The surface that the binder comes to cover is mostly helical, with a little strand and loop at its edges, and it mixes hydrophobic side chains with charges of both signs. It belongs to a RelE/ParE family toxin from a type II toxin-antitoxin system of Flavobacterium.

Target sequence: MRKLEFSERSLKEIRNTVDYLKVKWSERISDNFLKELKRNIDLIQINPELFPISEFEGLRKCVVSKQTSVFFIIKNNIVYIVSVFDTRQNPNKIKELKL

The binder is an antibody Fv with a heavy chain (HC) and a light chain (LC).

Starting design: VH: EVQLVESGGGLVQPGGSLRLSCAASGFTLSDYYMNWVRQAPGKGLEWVGEIEELDDEITTHYAESVKGRFTISRDDSKNSLYLQMNSLKTEDTAVYYCARRTSYSYSGGGIEGGVDPWGQGTTVTVSS VL: DIVMTQTPLSLSVTPGQPASISCKSSQSFSILESLFYFNWVLQKPGQSPQRLIYETSRRASGVPDRFSGSGSGTDFTLKISRVEAEDVGVYYCMQSSDGITFGQGTKLEIK

Predicted complex (target, then binder):
């Protein structure tokens, strides 16, 4: 199993999304977001090659839900989570993805 | 201001039953995960159980020490949480708190989480 | 079946001096679990428990900035940069990712 690492961007995005969901929606919605996110990141860690390469600079994409996607790369023995994007927070930020 | 008030504690014999109530004010109880936590005399905090709603289904979760004997329920029309305790043991002697998992606070002007508020507690004594 | 072990169990501190409380989990939390489901609770003498730190490092409203939390995996820490008389009580670490589990508590006293 490869090592799992999160970019500073991805950690900030996760916190911002949780904060947004708590305020705009509910604790239940934010908790479900985290549970679904964890489940899908576990799947990525187990077999990252099963996820398609996206159009964003060679990043692979895991669709977590209608609103949430995870963008990542494989570096040697590391799965590196670059971004966690949730459309409920800011749909235009996906264009700013960088490695 | 948000508040939780427990009631229904008292003295009961082993094998007996007791029902605790927790009245919520300042917030809608059904919008949050609600918990019971207990504290035996001179001891630390011990989780009893949680009532939650996921995908519009209400579910309950319990600590192993009370599973099968305790039941958490709520009455949304009274904005109240309940703990039905059956087959009580001397080990169940404690102060019982209700507590809310929170996602928001108006008083702080910001986003908050964790478990807040806590009630004042109600004392259950199981003794022969 | 998660066990959370606090050290020390008792701490006596001169006012103005720092304090540090460790909480070690019997199971490793994932990065997400570490970030979002780890908490510190304070119970002052004769009072109900109160929220202190949530989401590992976020201070509850009204908690002074001399309190800080950190940690991941199995190791979590609460620090008080300068202890004051009002800080006396029992500090509990708490996880809420799968049910709720408390540490045994750390009693903080003033010398």
């Amino acid at each position: 199993m490869r090592k799992l690492e999160f970019s500073e961007r991805s950690l900030k995005e996760i916190r911002n999304t949780v904060d947004y969901l708590k305020v705009k929606w509910s604790e239940r919605i934010s908790d479900n977001f985290l549970k679904e996110l964890k489940r899908n990141i576990d799947l990525i860690q187990i077999n990252p090659e099963l996820f398609p390469i996206s159009e964003f600079e060679g990043l692979r994409k895991c669709v977590v839900s209608k609103q949430t996607s995870v963008f990542f790369i494989i570096k040697n023995n590391i799965v590196y989570i670059v971004s966690v994007f949730d459309t409920r927070q800011n749909p235009n930020k996906i264009k700013e993805l960088k490695l | 201001e948000v508040q939780l008030v427990e009631s229904g504690g008292g003295l009961v014999q082993p094998g007996g039953s007791l029902r605790l109530s927790c009245a919520a004010s300042g917030f809608t109880l059904s919008d949050y995960y609600m918990n019971w936590v207990r504290q035996a005399p001179g001891k630390g905090l011990e989780w009893v159980g949680e009532i939650e709603e996921l995908d519009d289904e209400i579910t309950t979760h319990y600590a192993e020490s009370v599973k099968g004997r305790f039941t958490i329920s709520r009455d949304d029309s009274k904005n109240s949480l309940y703990l039905q305790m059956n087959s009580l043991k001397t080990e169940d002697t404690a102060v019982y708190y209700c507590a809310r998992r929170t996602s928001y606070s108006y008083s702080g002007g910001g986003i908050e989480g964790g478990v807040d508020p806590w009630g004042q507690g109600t004392t259950v004594t199981v003794s022969s | 079946d998660i066990v959370m072990t606090q050290t020390p169990l008792s701490l006596s501190v001169t006012p103005g001096q720092p304090a540090s409380i460790s909480c070690k989990s019997s199971q490793s939390f994932s990065i997400l679990e570490s970030l979002f489901y780890f908490n510190w609770v304070l119970q002052k003498p004769g009072q109900s428990p109160q929220r202190l730190i949530y989401e590992t490092s976020r201070r509850a409203s009204g908690v002074p900035d001399r309190f800080s939390g950190s940690g991941s995996g199995t190791d979590f820490t609460l620090k008080i940069s300068r202890v004051e008389a009002e800080d006396v009580g029992v500090y509990y670490c708490m996880q809420s990712s799968d049910g709720i589990t408390f540490g045994q508590g750390t009693k903080l006293e003033i010398k």

Numbering runs sequentially along each chain and follows no antibody scheme. Binder residues carry HC or LC, and residues with neither label belong to the target. All structures and outcomes here are computed rather than measured, with binding predicted from the score a model gives the interface. Each mutant is made from the best design so far, called the parent, and compared with it.

The first mutant changes Y to Q at LC position 37, in CDR-L1, and it is inferior by the score. An aromatic ring gives way to a smaller, polar amide. Neither the starting design nor the mutant can be placed reliably on the target, so there are no contacts to explain the difference.

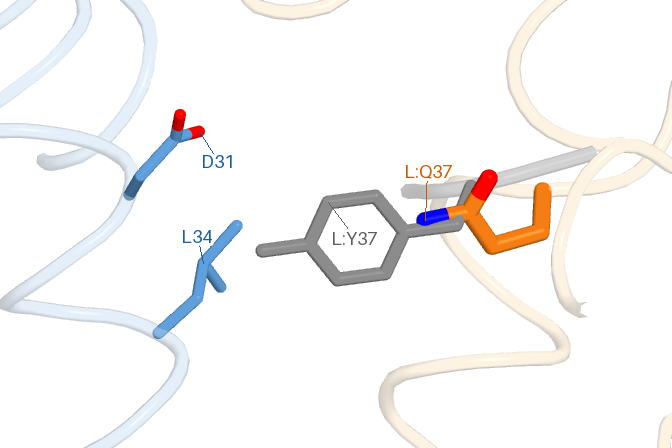
Y to Q at LC position 37, with the old side chain gray, the new one orange, and target residues D31 and L34 blue. Each close-up shows one of several predicted models, with close polar atoms joined by dashes; the discussion ignores those that don't recur across predictions.

Next, Y to F at HC position 33, in CDR-H1, comes with S to F at LC position 57, in CDR-L2. This mutant is expected to be a weaker binder than the parent. One substitution removes a hydroxyl and the other adds a bulky ring, but the binding mode remains uncertain and their effects cannot be separated.

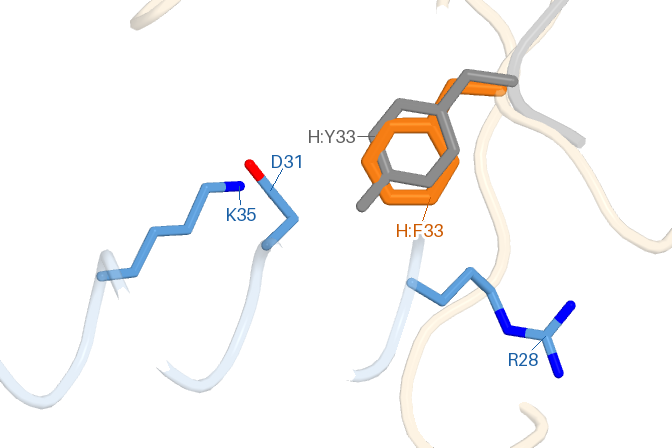
Y to F at HC position 33, shown with target residues R28, D31 and K35.

Combining R to Y at HC position 101, in CDR-H3, with L to S at LC position 35, in CDR-L1, gives a design that is inferior by the score. The HC loses a positive charge and the LC a hydrophobic side chain. Without a trustworthy complex, we cannot say what either does at the interface.

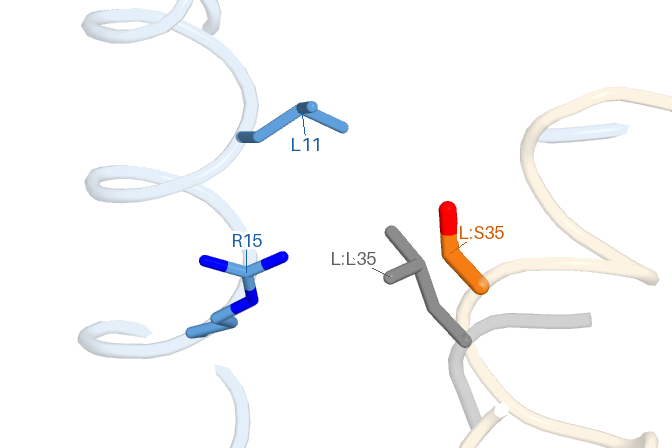
L to S at LC position 35, with L11 and R15 of the target.

With F to M at LC position 36, in CDR-L1, we expect a weaker binder. Methionine is hydrophobic but more flexible than a flat ring. That might matter, although the model still offers no dependable placement against which to check the idea. The starting design remains the parent.

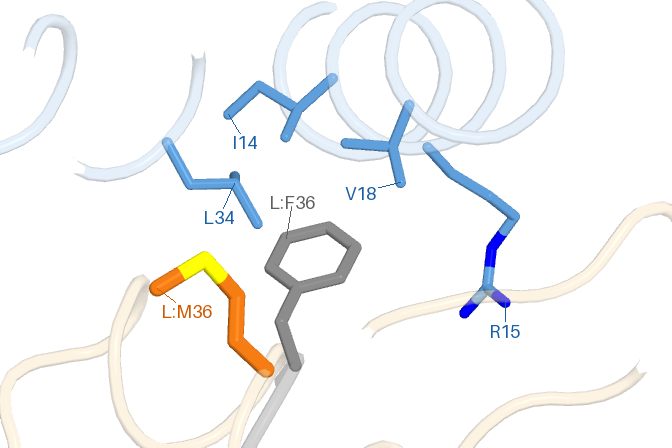
F to M at LC position 36, with target residues I14, R15, V18 and L34.

Now take E to D at HC position 52, in CDR-H2, together with Y to G at HC position 106, in CDR-H3. The mutant is far superior by the score and becomes the parent. Where the placement was uncertain, there is now a defined complex, in which HC D52 rests against R28 and forms a salt bridge with it. HC G106 makes no consistent contact with the target.

Aspartate holds the same charge as glutamate on a shorter arm, which may suit the distance to R28. Alternatively, glycine may remove an obstructing ring or let CDR-H3 bend differently. Both substitutions are carried forward, and neither can take the credit alone.

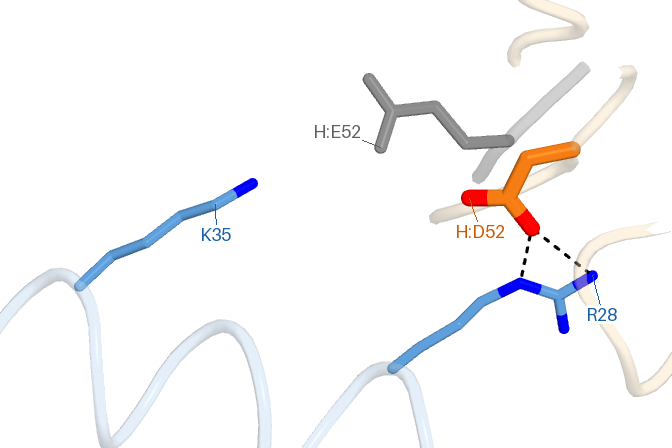
E to D at HC position 52, with target residues R28 and K35.

Changing R to G at HC position 101 yields what is expected to be a stronger binder. HC R101 forms a salt bridge with target D31, whereas the glycine only grazes E27. The neighbouring contacts rearrange: HC T102 settles against E27, and HC S103 gains main-chain hydrogen bonds to the main chain of E27 and R28. Meanwhile, the backbones of HC S30, HC D31 and HC Y32 lose their hydrogen bonds to R28. A plausible reading is that glycine lets CDR-H3 lie closer to the helix, and that this fit is worth more than the bonds surrendered. The substitution is kept.

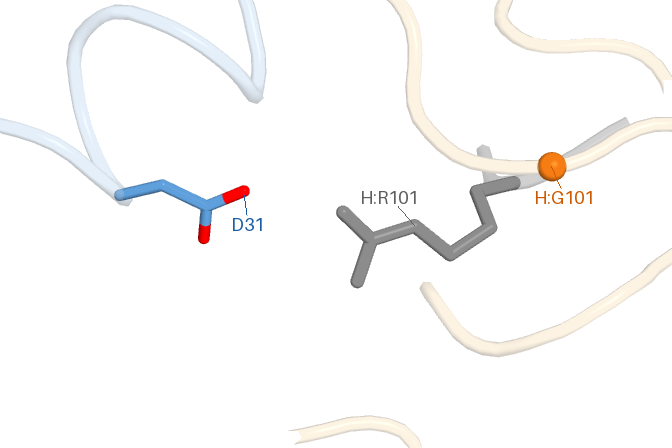
R to G at HC position 101, shown with D31 of the target.

The next mutant pairs D to G at HC position 52 with E to M at HC position 112, in CDR-H3, and is far inferior by the score. HC E112 only brushes K22 and E27, while the methionine lies against V18, K22 and L34, and LC L35 gains contact with R15. However, HC G52 cannot keep the salt bridge to R28. The HC S103 side chain also loses its hydrogen bond to the E27 backbone, and HC I111 lets go of D19 and K22. The new packing apparently fails to repay these losses, though either substitution could contribute to the damage. The parent stays.

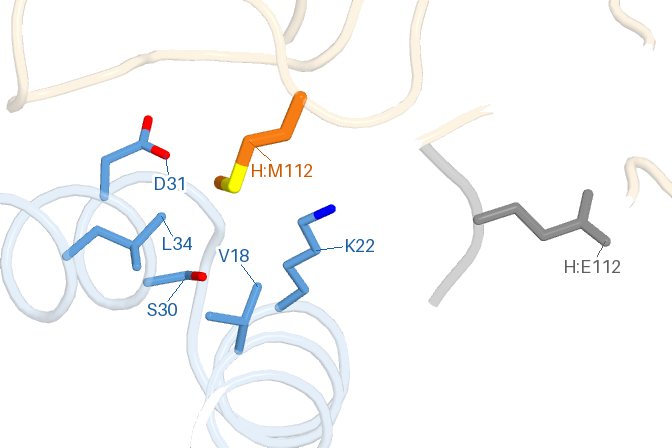
E to M at HC position 112, with the old binder laid onto the new pose and target residues V18, K22, S30, D31 and L34 drawn.

Within CDR-H3, T to S at HC position 102 and G to S at HC position 113 together prove superior by the score. Local contacts hardly explain this: HC S102 leans on E27 as the threonine does, and HC S113, like the glycine, only skims K22 and E27. What is new is a main-chain hydrogen bond between HC G108 and W25, which suggests that the pair adjusts the shape of the loop. Both serines pass into the new parent.

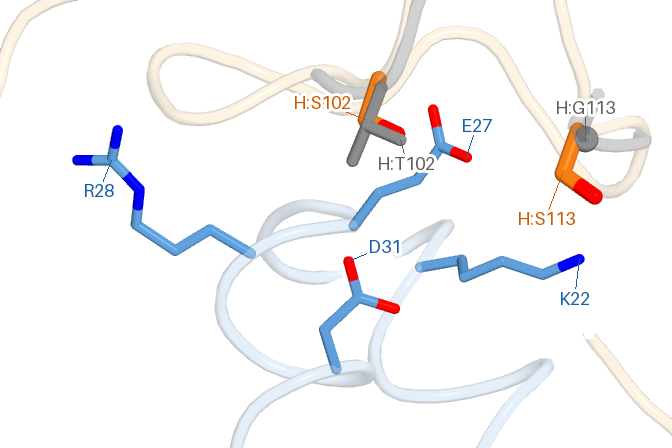
T to S at HC position 102 and G to S at HC position 113, with target residues K22, E27, R28 and D31.

A mutant carrying I to S at HC position 111, in CDR-H3, and I to P at LC position 31, in CDR-L1, is expected to be a weaker binder. The serine keeps the contact with D19 and the backbone hydrogen bond to K22, but loses the isoleucine's hydrophobic contact with V23. The proline still meets F6. Elsewhere, the LC E55 backbone gains a hydrogen bond to R15, while HC G108 loses its bond to W25 and LC R58 no longer rests on R15. Reduced packing and altered loop geometry are both possible causes, and the pair is dropped.

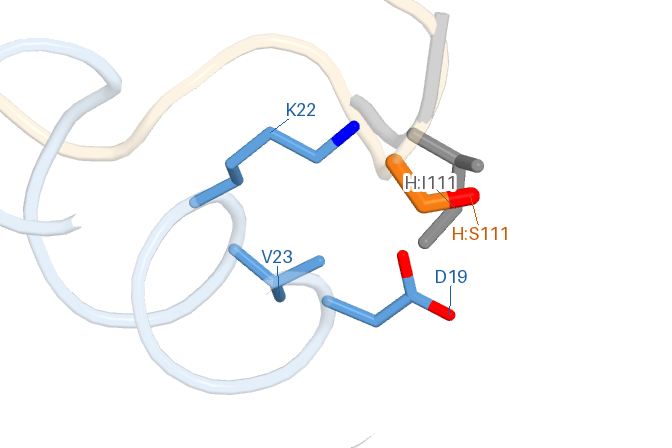
I to S at HC position 111, with D19, K22 and V23 of the target.

Y to K at HC position 33 plus S to D at HC position 107, in CDR-H3, leaves the score about level. HC Y33 hydrogen bonds to R28, and the lysine finds no lasting partner. HC position 107 stays peripheral, the serine glancing off W25 and the aspartate off V23 and W25. The parent is retained.

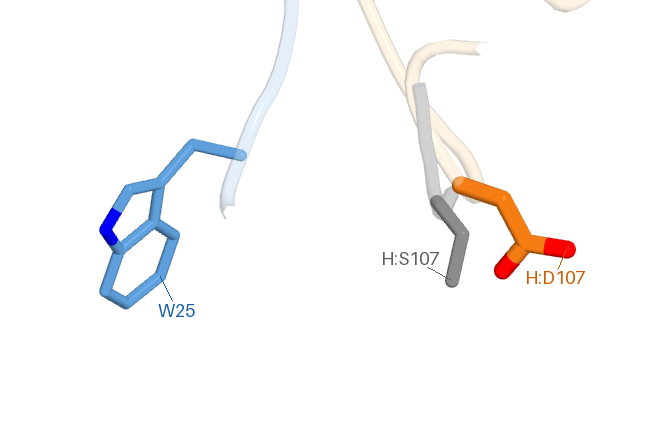
S to D at HC position 107, shown with target residue W25.

On its own, Y to D at HC position 33 is also about even with the parent by the score, and it is not adopted. The hydrogen bond to R28 disappears, and the aspartate forms no stable salt bridge in its place. Since the design tolerates either charge here, that hydrogen bond probably contributes little.

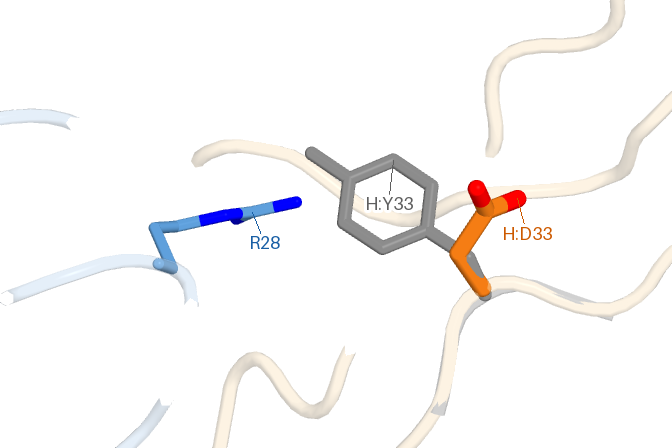
Y to D at HC position 33, shown with target residue R28.

Consider L to F at LC position 32, in CDR-L1, which is inferior by the score. The leucine sits among F6, I14, L37 and K38. Phenylalanine keeps those neighbours and also reaches L34 and I41, but LC E33 loses its contact with K38. The larger ring may push the loop out of its best position, so touching more of a hydrophobic patch need not mean fitting it better. Leucine stays.

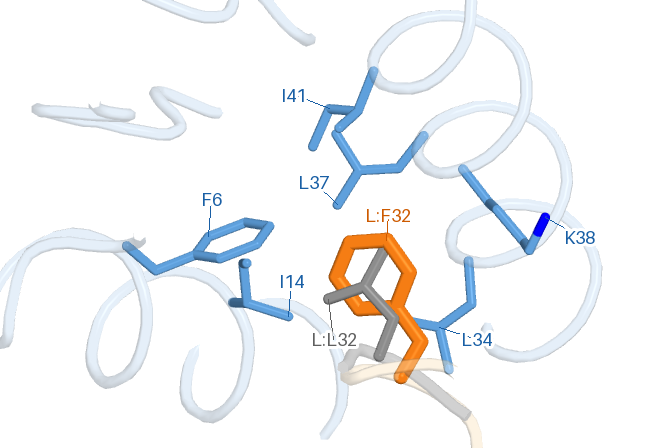
L to F at LC position 32, with target residues F6, I14, L34, L37, K38 and I41.

When S to D at HC position 103, in CDR-H3, accompanies Y to G at LC position 37, a much weaker binder is expected. In the parent, LC Y37 hydrogen bonds to D31 and lays its ring against D31 and L34, and glycine does none of this. HC D103 preserves the main-chain bonds to E27 and R28 but loses the serine hydroxyl's bond to the E27 backbone. The links from HC G108 to W25 and from LC L32 to F6 also go. Each substitution removes something plausibly useful, and neither is kept.

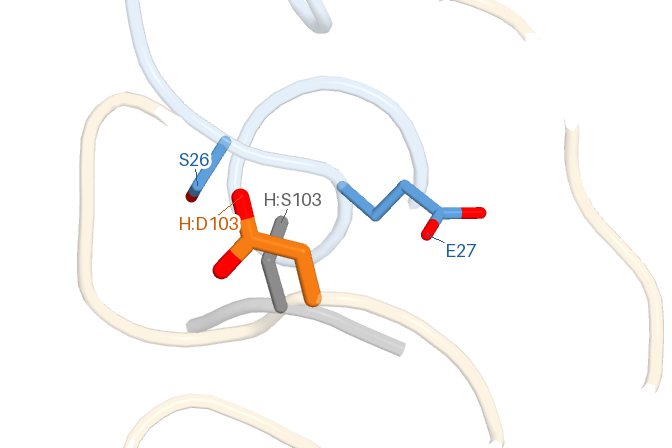
S to D at HC position 103, with S26 and E27 of the target.

S to M at HC position 107 with Y to L at LC position 37 is far inferior by the score. The parent's light touch on W25 and its tyrosine contacts with D31 and L34 give way to a complex that can no longer be modelled with confidence. Leucine has neither the ring nor the hydroxyl, and every mutant that replaces LC Y37 fares worse. This points to the tyrosine, although the methionine may share the blame. The parent is unchanged.

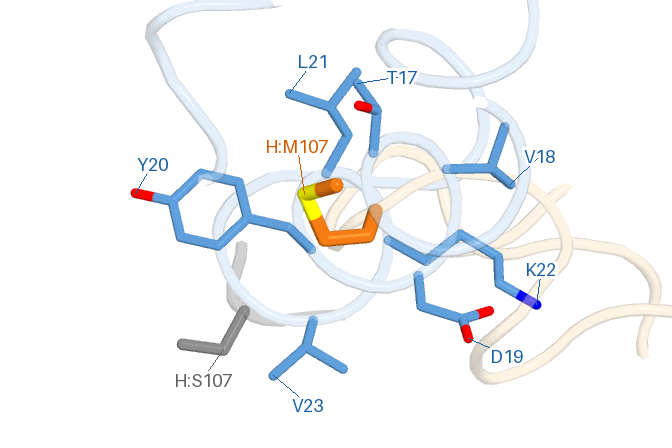
S to M at HC position 107, with the mutant laid onto the parent's pose and target residues T17 through V23 drawn.

Pairing S to D at HC position 102 with R to E at LC position 58, in CDR-L2, is expected to give a weaker binder. LC R58 forms a salt bridge with D19, despite lying against R15 and near K22. The glutamate trades that bridge for one with R15. HC D102 still contacts E27, but now brings a negative charge close to E27 and D31. That repulsion is a likely cost, though it cannot be separated from the exchange of salt bridges.

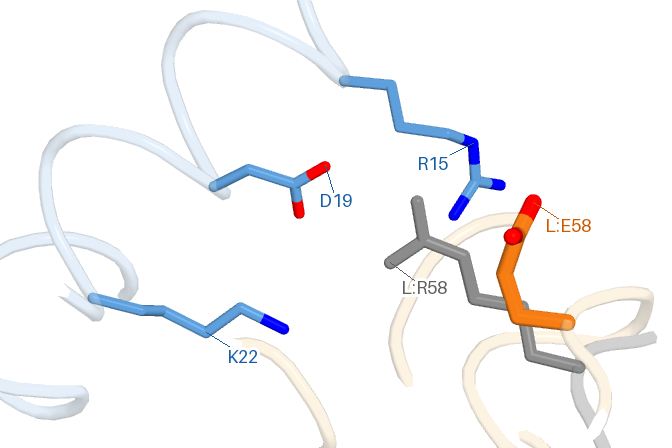
R to E at LC position 58, with target residues R15, D19 and K22.

The best design overall is therefore the parent carrying five HC substitutions: E to D at position 52, R to G at position 101, T to S at position 102, Y to G at position 106 and G to S at position 113. Its LC is unchanged. It is far superior to the start by the score, and its interface is predicted with confidence.

Final design: VH: EVQLVESGGGLVQPGGSLRLSCAASGFTLSDYYMNWVRQAPGKGLEWVGEIDELDDEITTHYAESVKGRFTISRDDSKNSLYLQMNSLKTEDTAVYYCARGSSYSGSGGGIESGVDPWGQGTTVTVSS VL: DIVMTQTPLSLSVTPGQPASISCKSSQSFSILESLFYFNWVLQKPGQSPQRLIYETSRRASGVPDRFSGSGSGTDFTLKISRVEAEDVGVYYCMQSSDGITFGQGTKLEIK

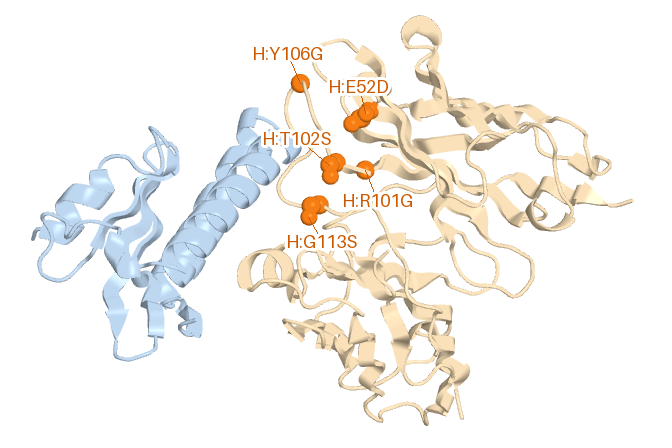
The whole final complex, with the target pale blue, the binder pale orange and the side chains that differ from the start as orange spheres.

For this target, the predictions favor a short acidic side chain at HC position 52 to meet R28, and a CDR-H3 whose backbone can bond to W25, E27 and R28. Small, uncharged residues at HC positions 101 to 103 suit that arrangement, alongside HC G106 and HC S113, whose separate contributions are unknown. Hydrophobic HC I111 covers V23, while HC position 33 tolerates change.

On the LC, the predictions favor tyrosine at position 37 against D31 and L34, phenylalanine at position 36 over I14, R15, V18 and L34, and leucine rather than a larger ring at position 32. LC E55 and LC R58 complement the mixed charges of R15, D19 and K22. The same predictions argue against replacing the LC aromatics and, less certainly because the substitutions come in pairs, against removing the acid at HC position 52 or placing one at HC position 102 or 103, beside the target's E27.